The starting design is an antibody Fv that sits against a partly helical patch of a polymerase nucleotidyl transferase domain-containing protein from the Cyanobacteriota/Melainabacteria group.

Target: MPKSKKIYSIEDIKNIIHSHEAVLQDKYKTVKFYLFGSYARGEQTAKSDIDLLVELEESISMFKFLDLEEDLEKIFGKKIDLGTPDSLKPYIKDSILKESITL

Starting design: VH: QVQLVQSGAEVKKPGASVKVSCKVSGYTLTDQIIHWVRQAPGKGLEWMGGFDSGKGKAIYAQKFQGRVTMTEDTSTDTAYMELSSLRSEDTAVYYCATEDNDDIYDSGLDPWGQGTLVTVSS VL: QSVVTQPPSVSAAPGQKVTISCSGSSSNIRTGIVSWYQQLPGTAPKLLIYDNNKRPSGIPDRFSGSKSGTSATLGITGLQTGDEADYYCGTDDGTGKEIVFGGGTKLTVL

Co-folded model of the target and the binder:
Amino acid sequence: MPKSKKIYSIEDIKNIIHSHEAVLQDKYKTVKFYLFGSYARGEQTAKSDIDLLVELEESISMFKFLDLEEDLEKIFGKKIDLGTPDSLKPYIKDSILKESITL
Amino acid sequence: QVQLVQSGAEVKKPGASVKVSCKVSGYTLTDQIIHWVRQAPGKGLEWMGGFDSGKGKAIYAQKFQGRVTMTEDTSTDTAYMELSSLRSEDTAVYYCATEDNDDIYDSGLDPWGQGTLVTVSS
Amino acid sequence: QSVVTQPPSVSAAPGQKVTISCSGSSSNIRTGIVSWYQQLPGTAPKLLIYDNNKRPSGIPDRFSGSKSGTSATLGITGLQTGDEADYYCGTDDGTGKEIVFGGGTKLTVL
């Protein structure tokens, strides 16, 4: 059962990220977040996952990346699909970054 | 000092299961991520998966998905790896190894257990 | 399936330098964290290098690690007969959900 039935706006997502930015930066050395997918296209529903990319100062271990994803899920009360720009395959990276919204 | 002591060698028949234990001392198990790595005779290292005891979550290598289960008993600081539907190619030394759960940059596996030989033969 | 490759063997004389390569792709070595392990005969692996280029306490500075592009390198200078072992690199697989080891490199000190 999802914790939140709210359909977030892009502005909601920006505000939520900004309000947690200092903690996330301290704990994970996050630099920047991007929104993509259905939320970035304005096609989101109450069931939609929030698709994010995160830019980090340096790579972190696999289990620590999972912790970051879970912390974001607690913050939003929704499922988060978290990736990095560098983990995108080269031929789709440009199209994903074109639709993305810097948070 | 963190120490990992594994259970003894096992001989199994094809189709059976094996459960290897890894007792952690010198640290609280919840401060560690316990990885399982195997090595067939004369072969290289093969990562099987890991378990974050603080979160109660496992990630399994795709090759072993559906055959491996990793669990922990925090009351005894013991991690377990169970591999089912054993085949002769599962004959290997099975190692547990730790990753520090608190340092986001310290991703190395250190220390390692002494290894547990599992032999699968008919 | 992610692939990380190492030469199967290397050799050099005592006192010389050797490098061991670990070759992958843009989605594993370039974006992941590389570690190096030494396995002496009959023993468990031992961490030599973590976080691409850092040495744990007790590892002498003649062992070094570096990463560039899709390749990582373990360097060993001042070779000693006690360095004769198998060496493995480990890194993420490009999905961020698995760890992949290289196939291992046997170092012979002649």
């Amino acid at each position: 059962m999802p914790k939140s039935k709210k359909i977030y706006s892009i502005e909601d997502i920006k505000n939520i990220i900004h309000s947690h930015e200092a903690v996330l930066q301290d704990k994970y050395k996050t630099v920047k977040f991007y929104l993509f997918g259905s939320y970035a296209r304005g096609e989101q529903t109450a069931k939609s996952d929030i698709d994010l990319l995160v830019e980090l100062e340096e790579s972190i271990s696999m289990f620590k990346f999972l912790d970051l994803e879970e912390d974001l899920e607690k913050i939003f009360g929704k499922k988060i699909d978290l990736g990095t720009p560098d983990s995108l395959k080269p031929y789709i990276k440009d199209s994903i970054l074109k639709e993305s919204i810097t948070l | 000092q963190v120490q990992l002591v594994q259970s003894g060698a096992e001989v199994k028949k094809p189709g059976a299961s094996v459960k290897v234990s890894c007792k952690v001392s010198g640290y609280t198990l919840t401060d560690q991520i316990i990885h399982w790595v195997r090595q067939a005779p004369g072969k290289g290292l093969e990562w099987m998966g890991g378990f974050d005891s603080g979160k109660g979550k496992a990630i399994y290598a795709q090759k072993f998905q559906g055959r491996v289960t990793m669990t922990e008993d925090t009351s005894t600081d013991t991690a377990y790896m169970e591999l089912s539907s054993l085949r002769s190619e599962d004959t290997a030394v099975y190692y547990c190894a730790t990753e520090d759960n608190d340092d986001i940059y310290d991703s190395g596996l250190d220390p390692w257990g002494q290894g547990t030989l599992v032999t699968v033969s008919s | 399936q992610s692939v990380v490759t190492q030469p199967p063997s290397v050799s050099a004389a005592p006192g010389q330098k050797v490098t061991i390569s670990c070759s992958g792709s843009s989605s594993n070595i370039r974006t992941g964290i590389v570690s190096w392990y030494q396995q002496l005969p009959g023993t468990a692996p031992k961490l030599l290098i973590y976080d691409n280029n850092k040495r744990p306490s007790g590892i002498p500075d003649r062992f070094s690690g570096s990463k560039s592009g899709t390749s990582a390198t373990l360097g060993i200078t001042g070779l000693q007969t006690g360095d004769e072992a198998d060496y493995y690199c480990g890194t993420d697989d490009g999905t961020g959900k698995e760890i992949v080891f290289g196939g291992g490199t046997k170092l012979t000190v002649l």

Every structure and outcome here is predicted, with no measurements involved. Numbering is sequential along each chain. Binder residues are marked heavy or light, and unmarked residues are the target's.

Heavy I33, H35, D52 and I59 gather around the target's F63, while heavy W47 rests on M62. On one side, heavy K55 and K57 pair with E70 on an acidic helix. On the other, heavy I104 and Y105 join light CDR-L1 along the loop containing E58, S59 and I60. Each mutant is built from the best design so far, the baseline, and compared with it.

## Heavy I33A and light K97R

Heavy I33 lies against F63, and light K97 grazes M62. The model's output for this pair is impaired binding. No reliable pose emerges, so the cause is uncertain, though alanine would offer F63 less hydrophobic cover.

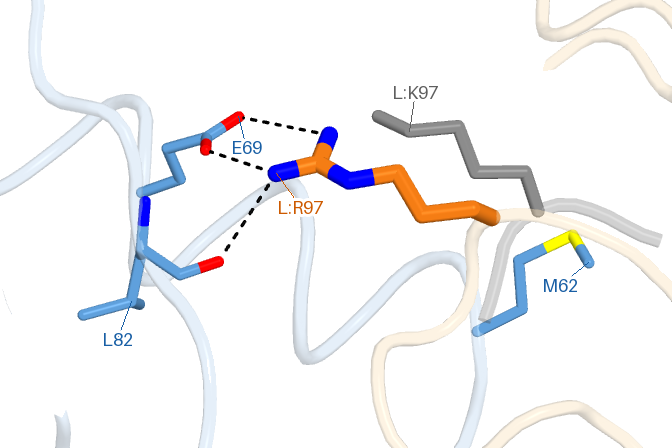
Light K97R near target M62, E69 and L82, with the old side chain gray, the new one orange and target residues blue. These views use one predicted model apiece and draw its polar contacts as dashes; the description keeps to bonds found in a majority of the models.

## Heavy K57R and light G32N

Heavy K57 forms a salt bridge with E70, while light G32 has no lasting contact. Predicted binding gets better, and this mutant becomes the baseline.

Heavy R57 bridges both D67 and E70, leans on L66 and hydrogen-bonds to the backbone of F63, although heavy E99 and D100 lose hydrogen bonds. Light N32 finds no steady partner. Arginine's broad charged head is the likelier contributor, but neither swap is tested alone.

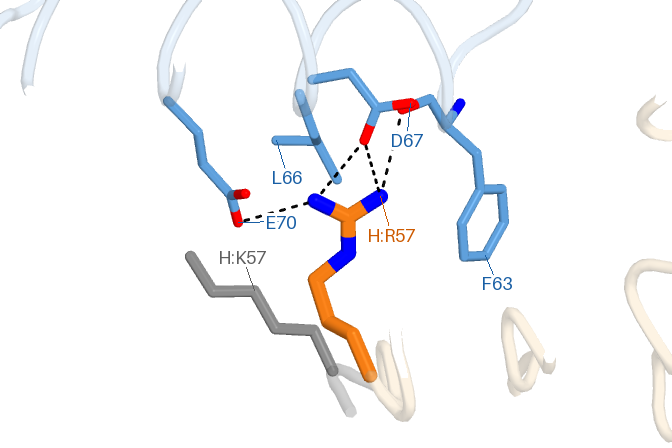
Heavy K57R with target F63, L66, D67 and E70.

## Heavy K55R and light I33H

Heavy K55 touches D67 and pairs with E70, and light I33 rests on S59. These swaps are predicted to stabilize the complex, and both carry forward.

Heavy R55 forms salt bridges with D67, E70 and D71 and a hydrogen bond to Y28, while light H33 stays on S59. Reaching more of the acidic cluster may outweigh repulsion from nearby K27 and K74, though the histidine could also contribute.

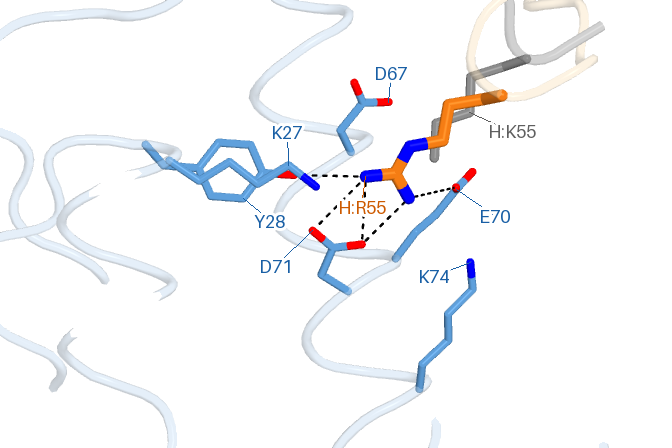
Heavy K55R with target K27, Y28, D67, E70, D71 and K74.

## Heavy G50S and heavy Y105M

Heavy G50 just brushes F63, and heavy Y105 lies across E58 and I60. With these swaps in place, the modelled mutant engages the target far worse than the baseline does.

Heavy S50 presses on F63, while heavy W47 loses M62 and heavy D52 loses F63. Heavy M105 trades I60 for S59. Crowding around F63, loss of the aromatic ring, or both could be responsible.

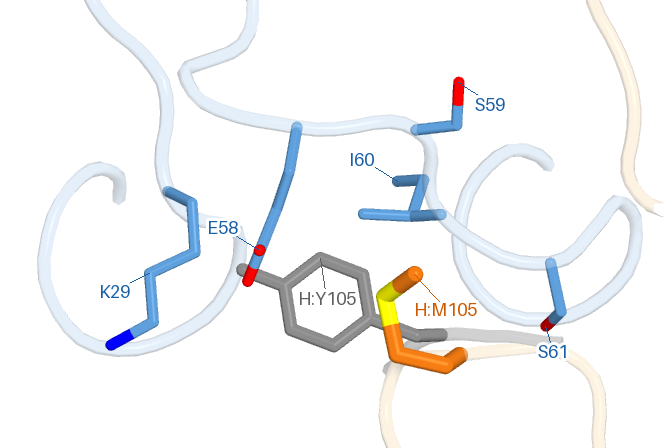
Heavy Y105M beside target K29 and E58 through S61.

## Heavy I59F and heavy N101Q

Heavy I59 contacts F63 and L66, and the backbone of heavy N101 hydrogen-bonds to K64. If the binder takes on both swaps, engagement is expected to be severely impaired.

Heavy F59 keeps the same partners, but heavy Q101 hardly reaches K64. The lost hydrogen bond may matter, as may a bulkier ring beside F63.

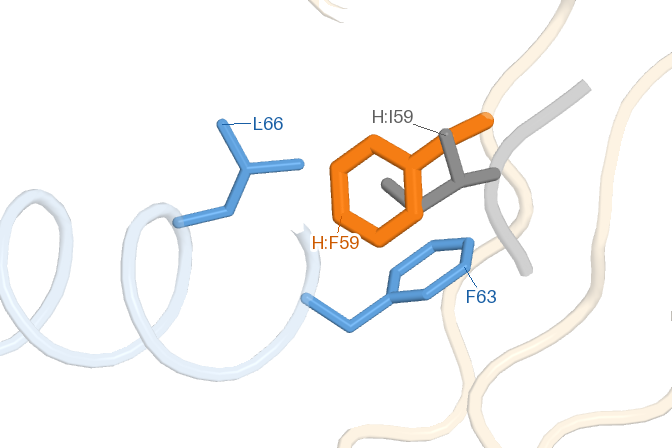
Heavy I59F with target F63 and L66.

## Heavy N101Y

Here heavy N101, with its backbone bond to K64, changes alone. The model reports weaker binding. Tyrosine keeps that bond and adds one to D67, while heavy R57 stops packing against E70. These contacts don't clearly explain the decline.

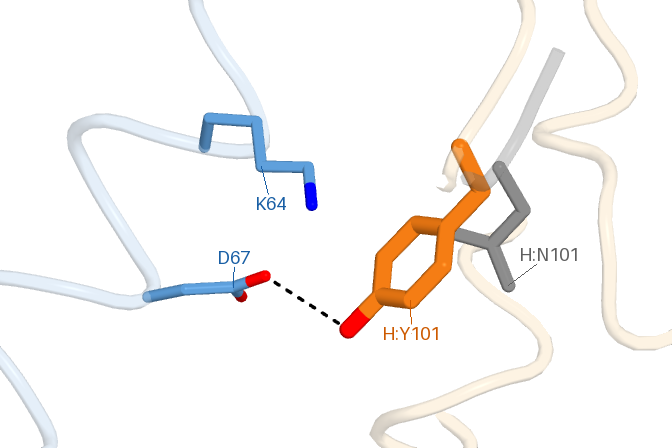
Heavy N101Y with target K64 and D67.

## Heavy R57Q and heavy D106T

Heavy R57 pairs with D67 and E70, whereas heavy D106 only skims S61. For this mutant, predicted binding gets much worse.

Heavy Q57 holds no steady contact, heavy R55 loses its bond to Y28, and heavy T106 remains marginal. Removing a positive charge from the acidic helix is the most plausible cause, though it isn't isolated.

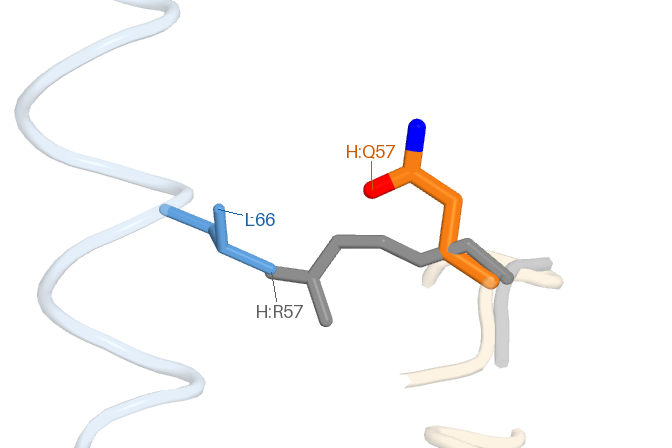
Heavy R57Q near target L66, with the old binder laid onto the new pose.

## Heavy E99L and heavy Y105F

Heavy E99 lightly touches S61 and F63, and heavy Y105 covers E58 and I60. The computed outcome is a less stable complex.

Heavy L99 has no steady partner. Heavy F105 adds K29 and S59, but heavy I104 and light H33, respectively, lose those contacts. Either missing polar group, the carboxylate or the hydroxyl, might matter.

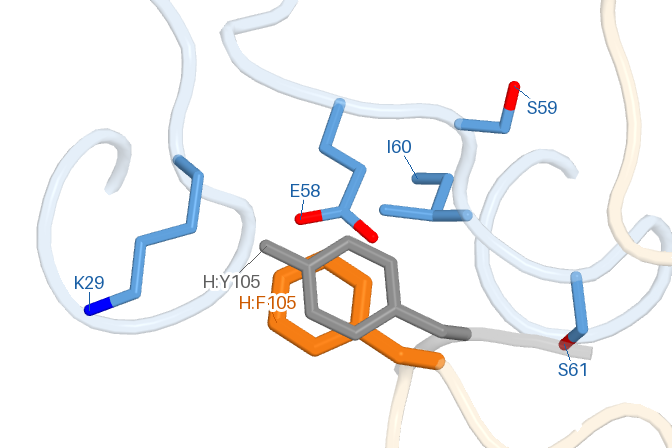
Heavy Y105F beside target K29 and E58 through S61.

## Heavy Y105S and light E98R

Heavy Y105 sits on E58 and I60, with light E98 at the fringe of M62. With both replaced, predicted engagement falls below the baseline's.

Heavy S105 only grazes the loop, and light R98 stays peripheral. Serine is probably too small to replace the ring, although the charge reversal may play a part.

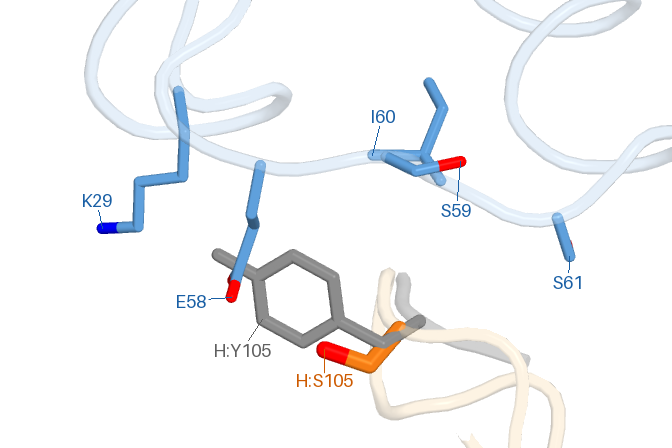
Heavy Y105S beside target K29 and E58 through S61.

## Light T31E

Light T31 touches D86 and S87 and bonds to S59 through its backbone. With glutamate here, engagement is expected to be roughly preserved, so the baseline stands.

Light E31 keeps the S59 bond while bringing a like charge near D86. A contact made by the backbone may explain the tolerance.

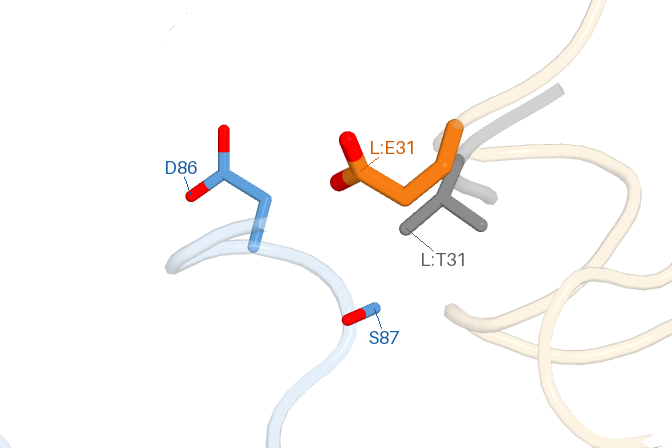
Light T31E with target D86 and S87.

## Heavy G50E

Heavy G50, which has no side chain, makes only faint contact with F63. The model's verdict is sharply impaired binding. There is no trustworthy pose to inspect, but a long, charged side chain probably fits poorly beside hydrophobic M62 and F63. Tight space would also fit the earlier serine mutant.

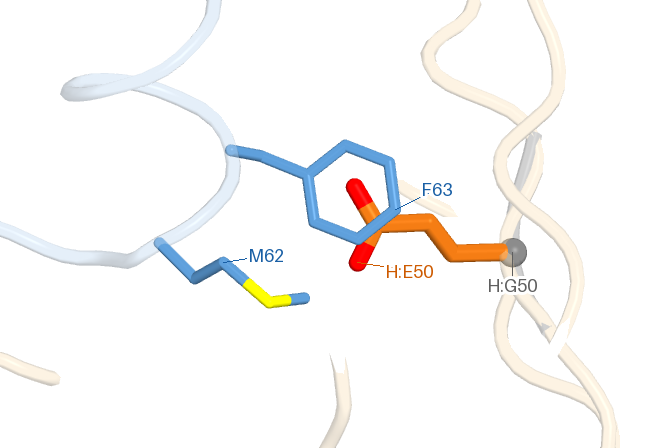
Heavy G50E near target M62 and F63, with the mutant laid onto the earlier design's pose.

## Heavy I33F and heavy Y105R

Heavy I33 flanks F63, and heavy Y105 spans E58 and I60. When both change, computed binding gets far worse.

Heavy F33 still meets F63, but heavy R105 retains only E58, and light T31 loses its bond to S59. A looser hold on the loop or extra bulk at F63 could account for it.

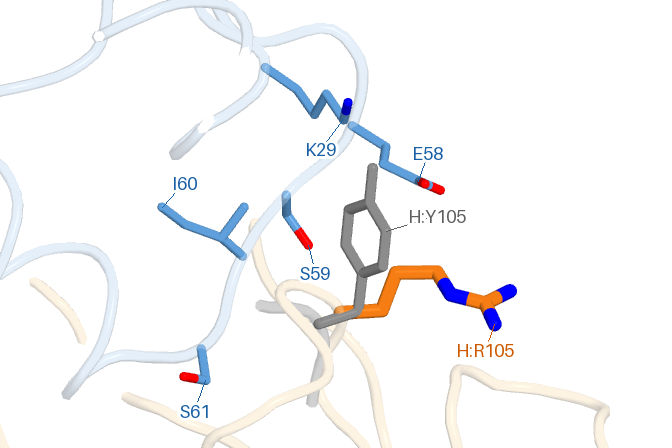
Heavy Y105R beside target K29 and E58 through S61.

## Heavy R55S and light E98Q

Heavy R55 engages Y28, D67, E70 and D71, while light E98 brushes M62. The pair is predicted to destabilize the complex.

Heavy S55 scarcely reaches D67, and light Q98 remains at the edge. The missing salt bridges are the likelier cause, despite some new packing elsewhere.

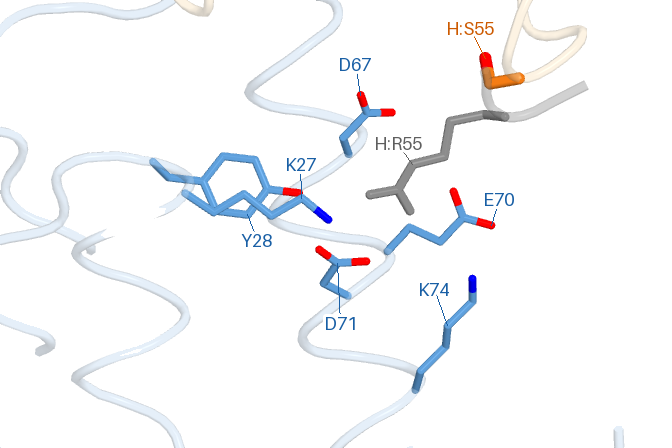
Heavy R55S with target K27, Y28, D67, E70, D71 and K74.

## Light G94I

Light G94, in CDR-L3, has no consistent contact with the target. With isoleucine in place, the target is engaged better in the model, and this mutant becomes the baseline.

Light I94 settles against M62 and F65, and heavy R57 regains L66 and its bond to the F63 backbone. This lone swap likely helps by covering hydrophobic surface that glycine cannot reach.

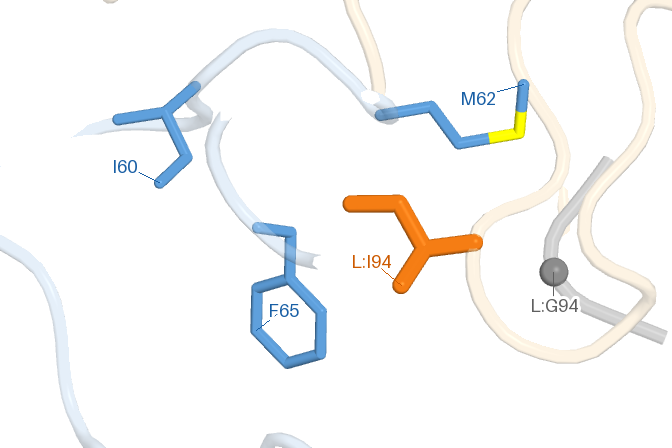
Light G94I with target I60, M62 and F65.

## Heavy D106S and light T31S

Heavy D106 skims S61, while light T31 bonds to S59 and touches D86. If the binder takes on both serines, predicted engagement stays about the same, and the baseline is kept.

Heavy S106 has no steady contact, and light S31 keeps the backbone bond while touching D86 and S87. Neither original side chain seems essential.

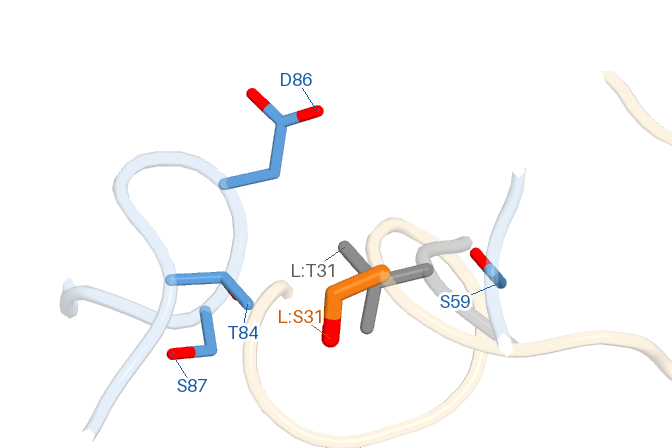
Light T31S with target S59, T84, D86 and S87.

## What this target wants

The best design carries heavy K55R and K57R with light G32N, I33H and G94I. It is predicted to bind far better than the start, with moderate confidence in the modelled interface.

Final design: VH: QVQLVQSGAEVKKPGASVKVSCKVSGYTLTDQIIHWVRQAPGKGLEWMGGFDSGRGRAIYAQKFQGRVTMTEDTSTDTAYMELSSLRSEDTAVYYCATEDNDDIYDSGLDPWGQGTLVTVSS VL: QSVVTQPPSVSAAPGQKVTISCSGSSSNIRTNHVSWYQQLPGTAPKLLIYDNNKRPSGIPDRFSGSKSGTSATLGITGLQTGDEADYYCGTDDITGKEIVFGGGTKLTVL

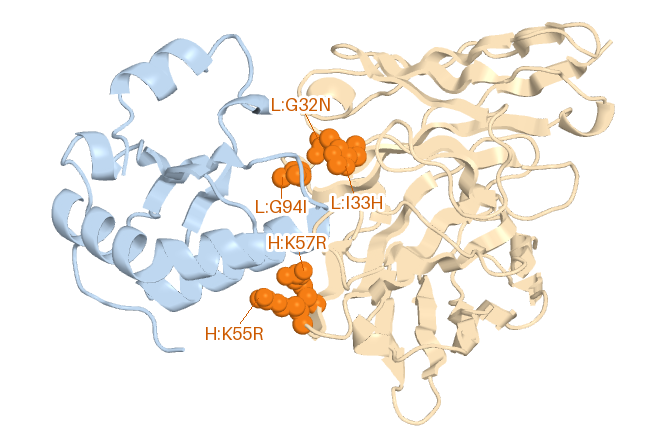
The final complex, with the target pale blue, the binder pale orange and side chains that differ from the start as orange spheres.

The predictions favor arginines at heavy 55 and 57, facing the acidic cluster of D67, E70 and D71. They also favor close hydrophobic cover over M62, F63, F65 and L66, supplied by heavy I33, W47 and I59 and light I94. Only that last residue's benefit is shown by a lone swap.

Along the neighboring loop, they favor keeping tyrosine at heavy 105, though every replacement comes with a second swap. Heavy I104 packs broadly there but is untested. Asparagine is the preferred residue tried at heavy 101, opposite K64, while light 31 appears tolerant.

The predictions argue against adding a side chain at heavy G50 and, less directly, against aromatic bulk at heavy 33 or 59 or neutralizing either arginine.